# Nanobody substitutions against an orphan protein from Pseudoalteromonadaceae

Target sequence: MSDIQFLNVDLEIESKQDIAQLVSDLGKSAMVLHYDKDETRQLARIEANIDVTSPDSAINHLCELIESCSRNALKQWLTCTKRTFDIGFQSGRNPKCFNQALHADTLLRISAIGAGIEITLYPVE

Starting nanobody, numbered sequentially along the chain: QVQLVESGGGVVQPGRSLRLSCAASGFWDLYFSAGWYRQAPGKQRELVASIFVAGGTTNYADSVKGRFTISRDNSKNTMYLQMNSLKPEDTAVYYCATLAISGDQFSYYWGQGTQVTVSS

Structure prediction before any mutation:
Amino acid sequence: MSDIQFLNVDLEIESKQDIAQLVSDLGKSAMVLHYDKDETRQLARIEANIDVTSPDSAINHLCELIESCSRNALKQWLTCTKRTFDIGFQSGRNPKCFNQALHADTLLRISAIGAGIEITLYPVE
Amino acid sequence: QVQLVESGGGVVQPGRSLRLSCAASGFWDLYFSAGWYRQAPGKQRELVASIFVAGGTTNYADSVKGRFTISRDNSKNTMYLQMNSLKPEDTAVYYCATLAISGDQFSYYWGQGTQVTVSS
């Protein structure tokens, strides 16, 4: 039986154009979990390559990596049709109340780079 | 270097409108987002409205939703803030800002501000 816990934040990106430089730049300091490309689109899932304890700290770390990318990678970022921080949680029975927060500055940082938020709850058992 | 110059501020009565302009000049390579911020005396600077370059997604502070509109004229390299139904609590210095690459610097660039005063 699992307790409720924060797992990690995954950056999900998708573009109809090439994003290889963006994925390469992010991969220097983050873990590229998945990178698929075909004739119509490219998509990737990237996760912080450090121990993170909250969605807020994970997202701030990923934002710093994105903001530090090369000019060509940042051009690729702007072509993306999906730019999403996917916050993953393990579901559970305890605690009865589980809170995680994103600070106002973090929300502004996400918006400034044109990103959004998703929440993924993984089932128990 | 990117330079931003605000204009259009002034003194108006409650319920009236103003349109702020932010003209960008100088060298910049890649523009990400632009916005209007305001700061009232003794308060922290707060976001009023922003627009992201790709897709044109806009964000507004709750206190200005439905009254203020951010827009951009790419042919003039100018961003606007249309402020309708002005209230005394909108009194502040309004700053425009842009997140951009200029040279090799990925940073926010700020204007000097323009005063808006709403009083009877």

Every structure and effect here comes from computer prediction, with nothing measured in a laboratory.

## L30D

What happens when aspartate replaces Leu30 in the binder's CDR1?

Prediction: L30D binds more weakly in the model. Leu30 rests against the target's helical Leu74, Lys75 and Leu78, whereas the mutant cannot be placed reliably. A short, charged side chain probably suits this largely nonpolar patch poorly. The starting design remains the incumbent, the best so far, on which each mutant is built.

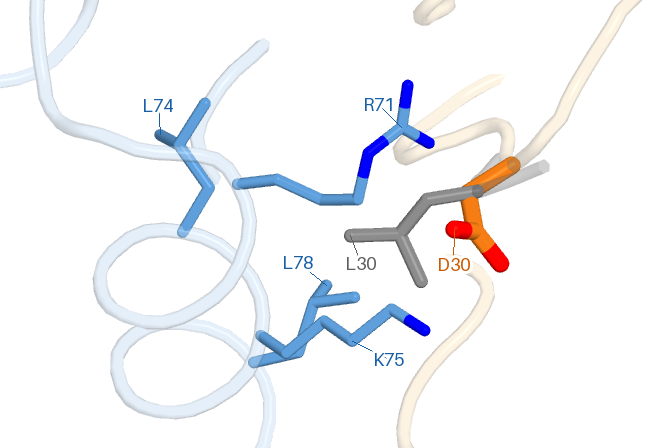
L30D near target Arg71, Leu74, Lys75 and Leu78, with the old side chain gray, the new one orange and target residues blue. Here and below, any dashes link polar atoms that lie close in one sampled model; the text follows the consensus of the predictions, so the two can differ.

## F106L

How does leucine compare with phenylalanine at position 106 in CDR3?

Prediction: F106L increases predicted affinity. Both side chains touch target Glu67 and Leu74. Elsewhere, binder Phe32 gains contact with target Trp77 and Ile113, while binder Leu30 loses target Leu74. The smaller residue may let the loops settle differently. F106L is carried forward.

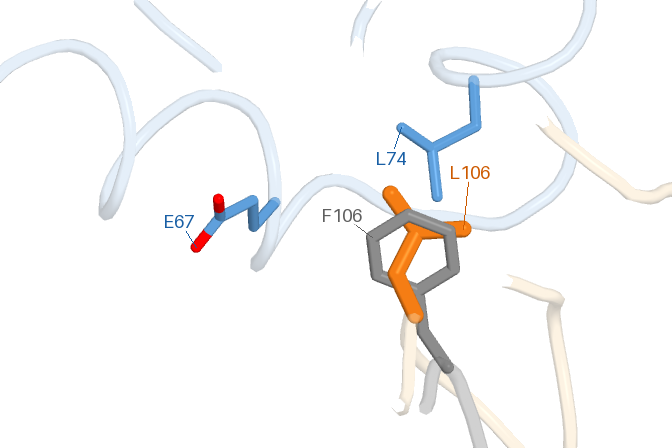
F106L beside target Glu67 and Leu74.

## F32L

What does the same exchange do at position 32 in CDR1?

Prediction: F32L strengthens the modelled interaction. Phe32 spans target Leu74, Trp77, Leu78 and Ile113, of which Leu32 keeps only Ile113. Contact with target Leu74 also passes from binder Leu106 to binder Leu30. Leucine may fit more comfortably despite touching less. This mutant becomes the incumbent.

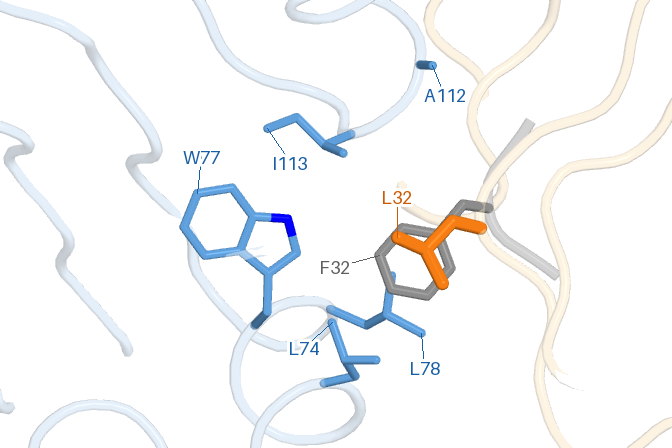
F32L among target Leu74, Trp77, Leu78, Ala112 and Ile113.

## L32D

What if binder Leu32 becomes aspartate?

Prediction: With L32D, predicted affinity decreases sharply. Leucine lies against target Ile113, but the mutant has no dependable binding arrangement. Taking a carboxylate out of water and into hydrophobic surroundings is probably costly. Leu32 stays.

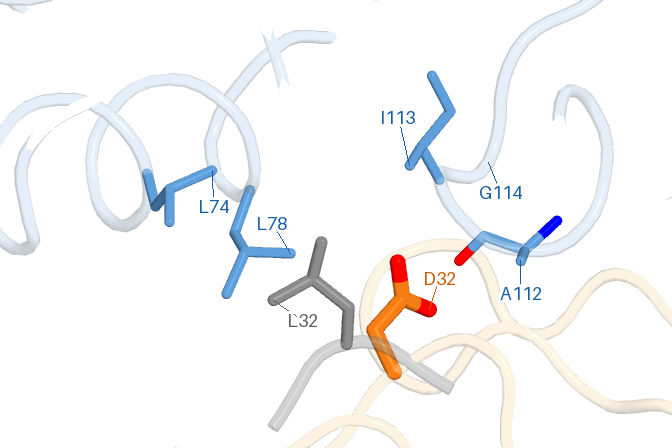
L32D laid onto the earlier design's pose, with target Leu74, Leu78, Ala112, Ile113 and Gly114.

## L30V and Y31E

How do valine at 30 and glutamate at 31 act together in CDR1?

Prediction: The L30V and Y31E mutant is expected to bind more tightly. Leu30 meets target Leu74, Lys75 and Leu78, whereas Val30 meets target Arg71 and Lys75. Position 31 only grazes target Leu78 before and after, and binder Phe52 loses target Ala112. Glutamate might complement the positive charges on this helix, but neither substitution can be credited alone. Both join the incumbent.

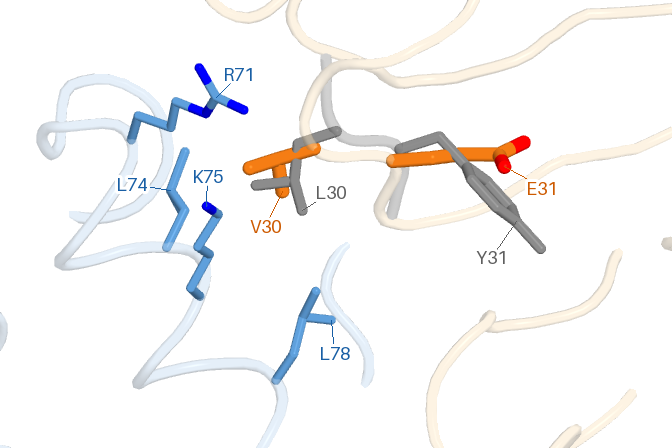
L30V and Y31E with target Arg71, Leu74, Lys75 and Leu78.

## S33W and A54S

What follows from pairing tryptophan at 33 in CDR1 with serine at 54 in CDR2?

Prediction: S33W with A54S leaves predicted affinity about the same. Trp33 still touches target Ala112 but lacks serine's hydrogen bond to its backbone. Ser54 keeps alanine's contact with target Leu78 and adds hydrogen bonds to that residue's backbone and to target Arg83. Binder Phe52 also regains target Ala112. Gains and losses may cancel, and neither substitution is kept.

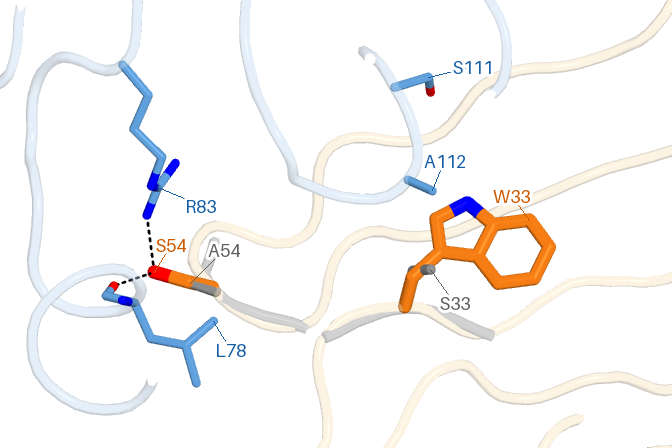
S33W and A54S with target Leu78, Arg83, Ser111 and Ala112.

## L32F

How does phenylalanine fare at binder position 32 now that Val30 and Glu31 precede it?

Prediction: L32F weakens the modelled interaction. In this incumbent Leu32 leans on target Leu78, while Phe32 also reaches target Leu74, Trp77 and Ile113. Binder Asp29 gains a salt bridge to target Lys75, and binder Phe52 picks up target Ala112. Binder Val30 trades target Arg71 for Leu78, which binder Ala54 loses. The ring may win its contacts by displacing its neighbours. The incumbent stands.

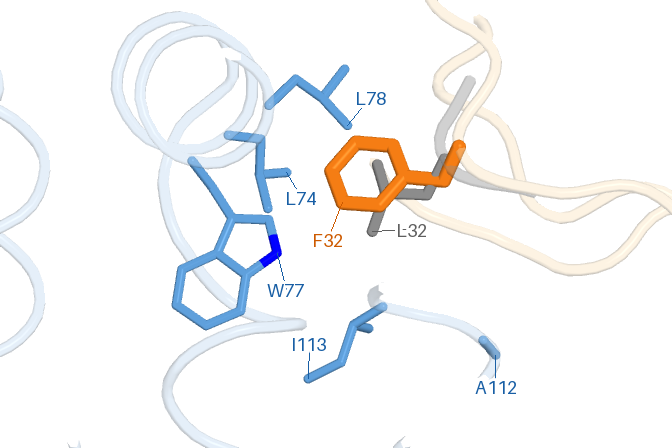
L32F among target Leu74, Trp77, Leu78, Ala112 and Ile113.

## L32E

What does glutamate do in place of binder Leu32?

Prediction: L32E is expected to destabilize the complex severely. Leucine's packing against target Leu78 dwindles to a glancing touch, and the nanobody sits in a different pose. As with aspartate, charge seems poorly suited here. Leu32 is retained.

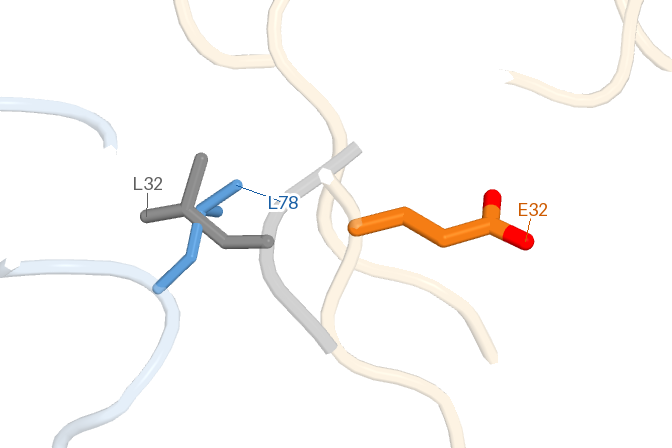
L32E near target Leu78, with the old binder laid onto the new pose.

## F52M

How does methionine compare with Phe52 in the binder's CDR2?

Prediction: F52M makes the modelled interaction much weaker. The ring lies against target Leu78, Arg83, Ile113 and Gly114, where helices, a strand and a loop come together. With methionine, no convincing complex emerges. A flexible chain probably cannot reproduce that broad, flat surface. Phe52 stays.

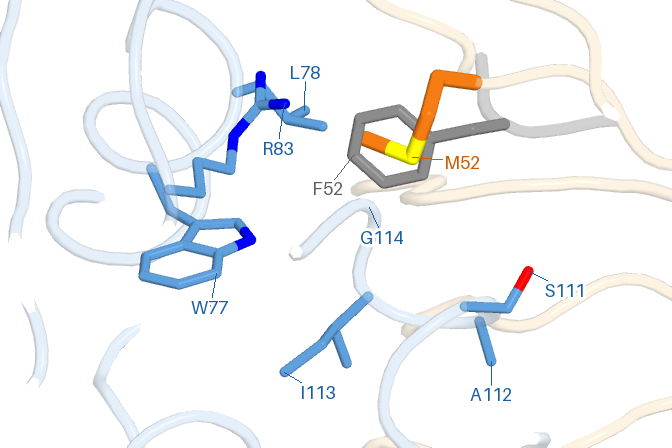
F52M with target Trp77, Leu78, Arg83 and Ser111 through Gly114.

## S33N

What happens when binder Ser33 becomes asparagine?

Prediction: S33N is expected to stabilize the complex. Asn33 stays against target Ala112 without serine's hydrogen bond to the backbone there, and binder Leu99 draws back from the same alanine. These contacts do not explain the gain. S33N enters the incumbent.

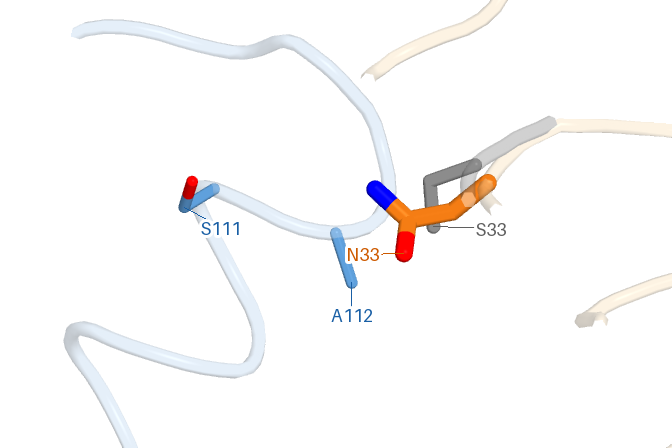
S33N beside target Ser111 and Ala112.

## F52Y

What is the effect of adding a hydroxyl to binder Phe52?

Prediction: Computed affinity decreases greatly with F52Y. Phenylalanine nestles among target Leu78, Arg83, Ile113 and Gly114, while the tyrosine mutant's placement is uncertain. The site may offer the hydroxyl neither room nor a hydrogen-bond partner. The incumbent is unchanged.

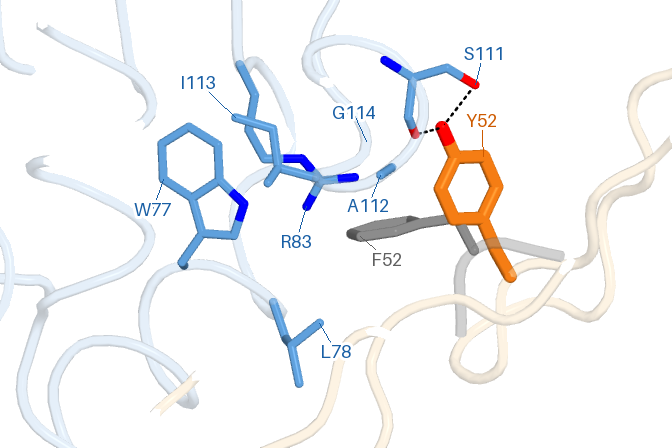
F52Y with target Trp77, Leu78, Arg83 and Ser111 through Gly114.

## N33V

How does valine fare in place of binder Asn33?

Prediction: The N33V mutant is expected to bind far more weakly. Asparagine touches target Ala112, but valine yields no trustworthy pose. Serine, asparagine and tryptophan (alongside A54S) are all accommodated, so branching next to the backbone is a likelier problem than size. Asn33 remains.

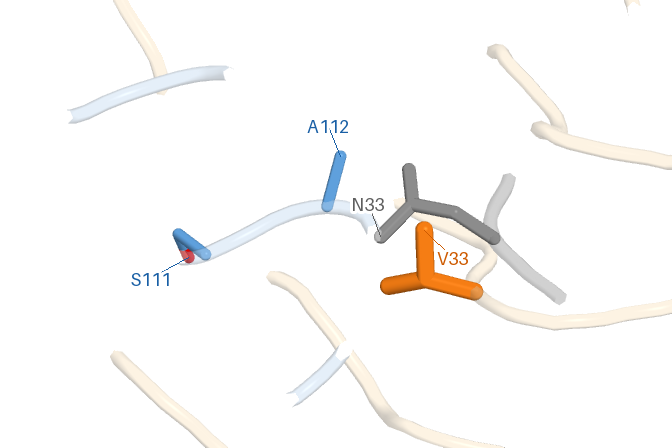
N33V beside target Ser111 and Ala112.

## L32F alongside Asn33

What does phenylalanine at binder position 32 do with asparagine next door?

Prediction: Here L32F greatly weakens the modelled interaction. Leu32 now contacts target Ile113, whereas Phe32 meets target Leu74, Trp77 and Leu78. Binder Val30 gains target Leu78, and binder Phe52 and Leu99 gain target Ala112. However, binder Asn59 loses its hydrogen bond to target Ser111, and binder Ala54 and Ile101 part from target Leu78 and Arg71, respectively. The ring's bulk again appears to disturb the wider interface. Leu32 is kept.

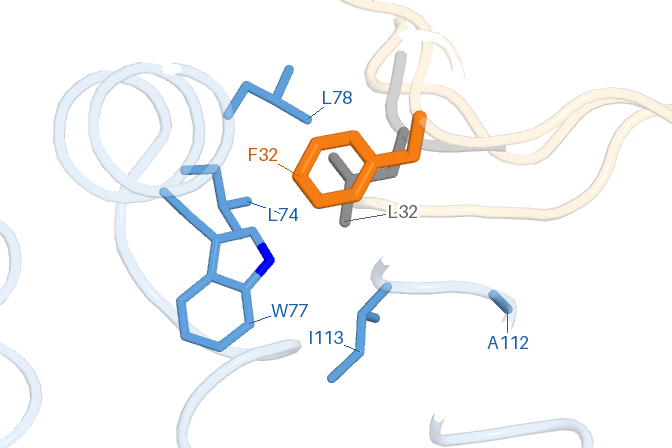
L32F with target Leu74, Trp77, Leu78, Ala112 and Ile113.

## I101L

Does it matter whether CDR3 position 101 holds isoleucine or leucine?

Prediction: I101L leaves computed affinity essentially unchanged. Ile101 touches target Arg71 and Leu74, and leucine keeps only Arg71, suggesting that this position's contact with Leu74 is dispensable. The incumbent retains Ile101.

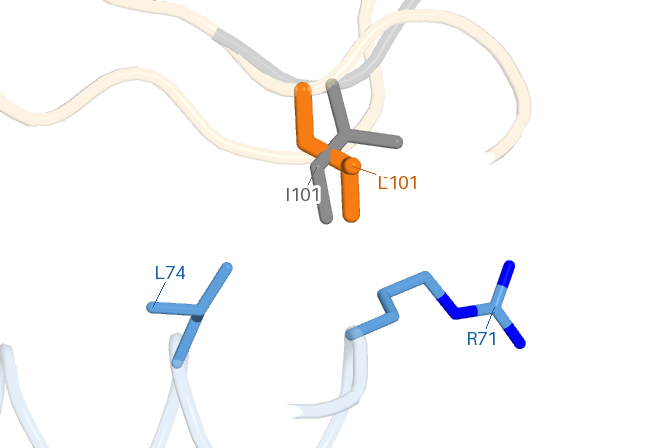
I101L beside target Arg71 and Leu74.

## F52H

What does histidine do in place of Phe52 in the binder's CDR2?

Prediction: The F52H mutant is predicted to bind much more weakly. Phenylalanine covers target Leu78, Arg83, Ile113 and Gly114, but with histidine the nanobody's position on the target is unresolved. A smaller, more polar ring probably matches this surface less well. The incumbent keeps Phe52.

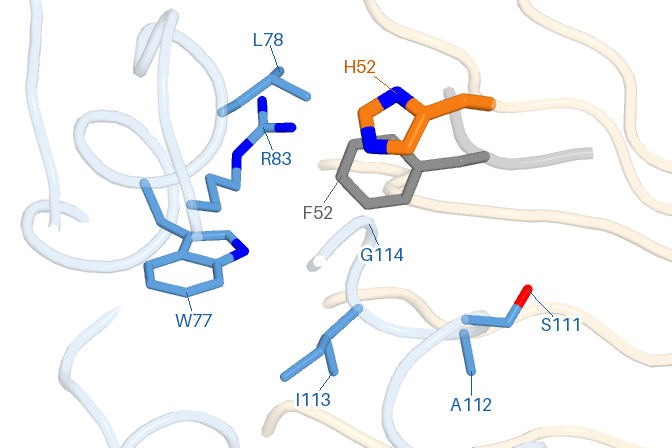
F52H with target Trp77, Leu78, Arg83 and Ser111 through Gly114.

## G103S

What if Gly103 in the binder's CDR3 becomes serine?

Prediction: The modelled interaction holds roughly steady with G103S. Glycine only brushes target Arg71, and serine makes no consistent contact, so the added side chain probably faces solvent. The substitution is not carried forward.

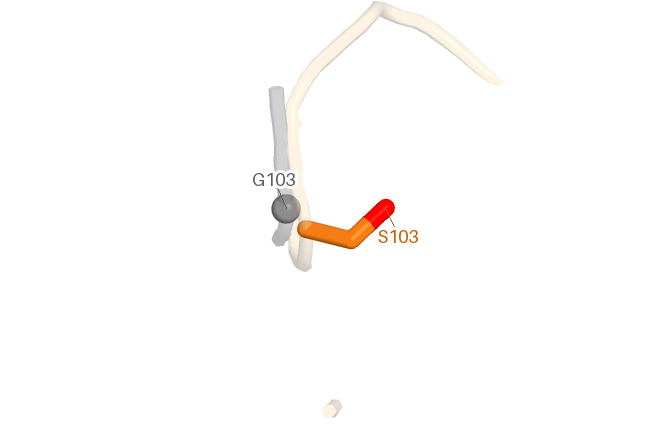
G103S, with no target residue close enough to be drawn.

## L99I

How does isoleucine compare with Leu99 in the binder's CDR3?

Prediction: L99I is expected to destabilize the complex strongly. Leucine scarcely reaches target Ala112, whereas isoleucine presses against it, so the contacts do not account for the loss. Moving the branch nearer the backbone might strain the loop. Leu99 stays.

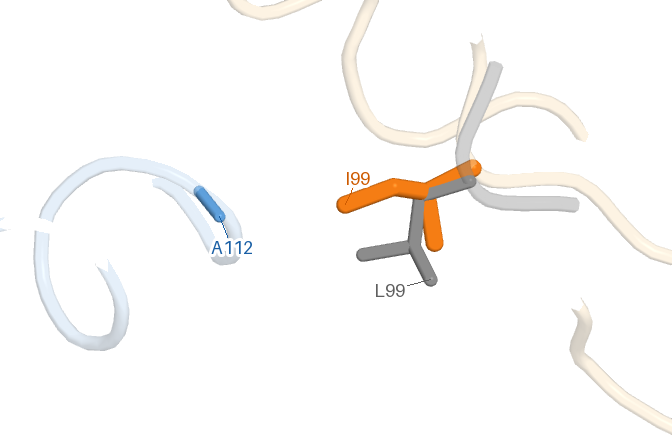
L99I beside target Ala112.

## V53F

What happens when phenylalanine replaces Val53 in the binder's CDR2?

Prediction: V53F decreases predicted affinity. Valine sits against target Leu78, while phenylalanine hardly touches it, perhaps because the ring is too large and turns away. Val53 is retained.

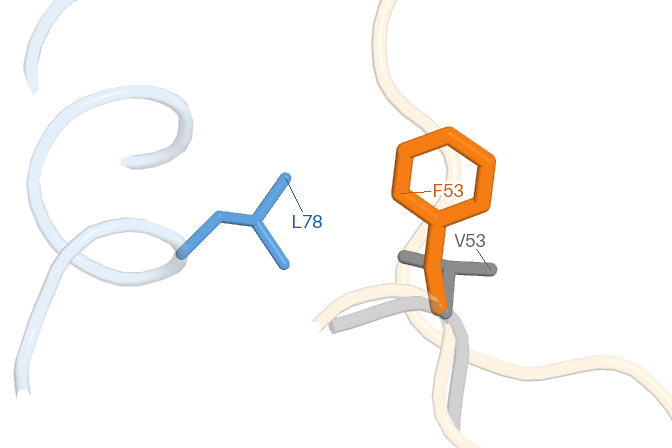
V53F beside target Leu78.

## L30V, Y31E, F32L, S33N and F106L together

The last incumbent carries these five substitutions. It is the best of the series and is predicted to bind far more tightly than the starting design, with a confidently modelled interface.

Final sequence: QVQLVESGGGVVQPGRSLRLSCAASGFWDVELNAGWYRQAPGKQRELVASIFVAGGTTNYADSVKGRFTISRDNSKNTMYLQMNSLKPEDTAVYYCATLAISGDQLSYYWGQGTQVTVSS

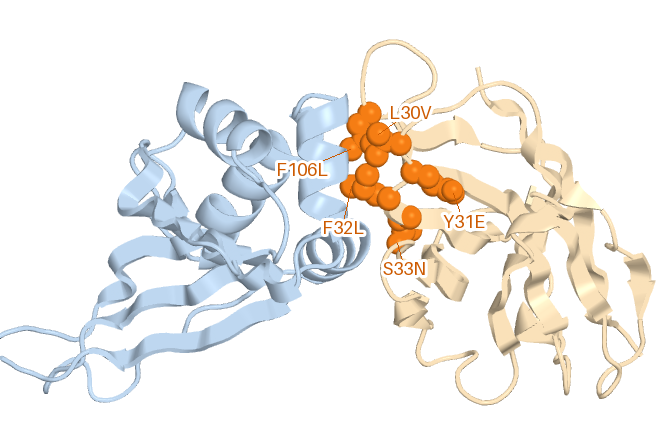
The whole final complex, with the target pale blue, the binder pale orange and side chains that differ from the start as orange spheres.

## What this target wants from a binder

The predictions favor nonpolar side chains of the right shape over target Leu74, Leu78 and Ile113. Binder position 52 calls for phenylalanine, since methionine, tyrosine and histidine all fare far worse. Position 32 favors leucine: acidic residues are heavily penalized, and phenylalanine ranks lower in every background tried despite touching more of the target.

Around this core, the favored binder places compact Val53 and Ala54 on target Leu78, and Asn33 on target Ala112. Its Asp29 forms salt bridges with target Arg71 and Lys75, next to binder Val30 and Glu31, which are supported only as a pair. In CDR3, Ile101 and Leu106 cover target Glu67, Arg71 and Leu74, with leucine preferred to phenylalanine at 106. Framework Leu47 rests on target Leu108 and binder Asn59 hydrogen-bonds to target Ser111, though neither position is varied here.

The predictions tolerate leucine at binder position 101 and serine at 103. They argue against aspartate at 30, a bulky ring at 53, and the beta-branched valine at 33 or isoleucine at 99. Overall, they favor side chains that fit their surroundings over those that simply add contacts.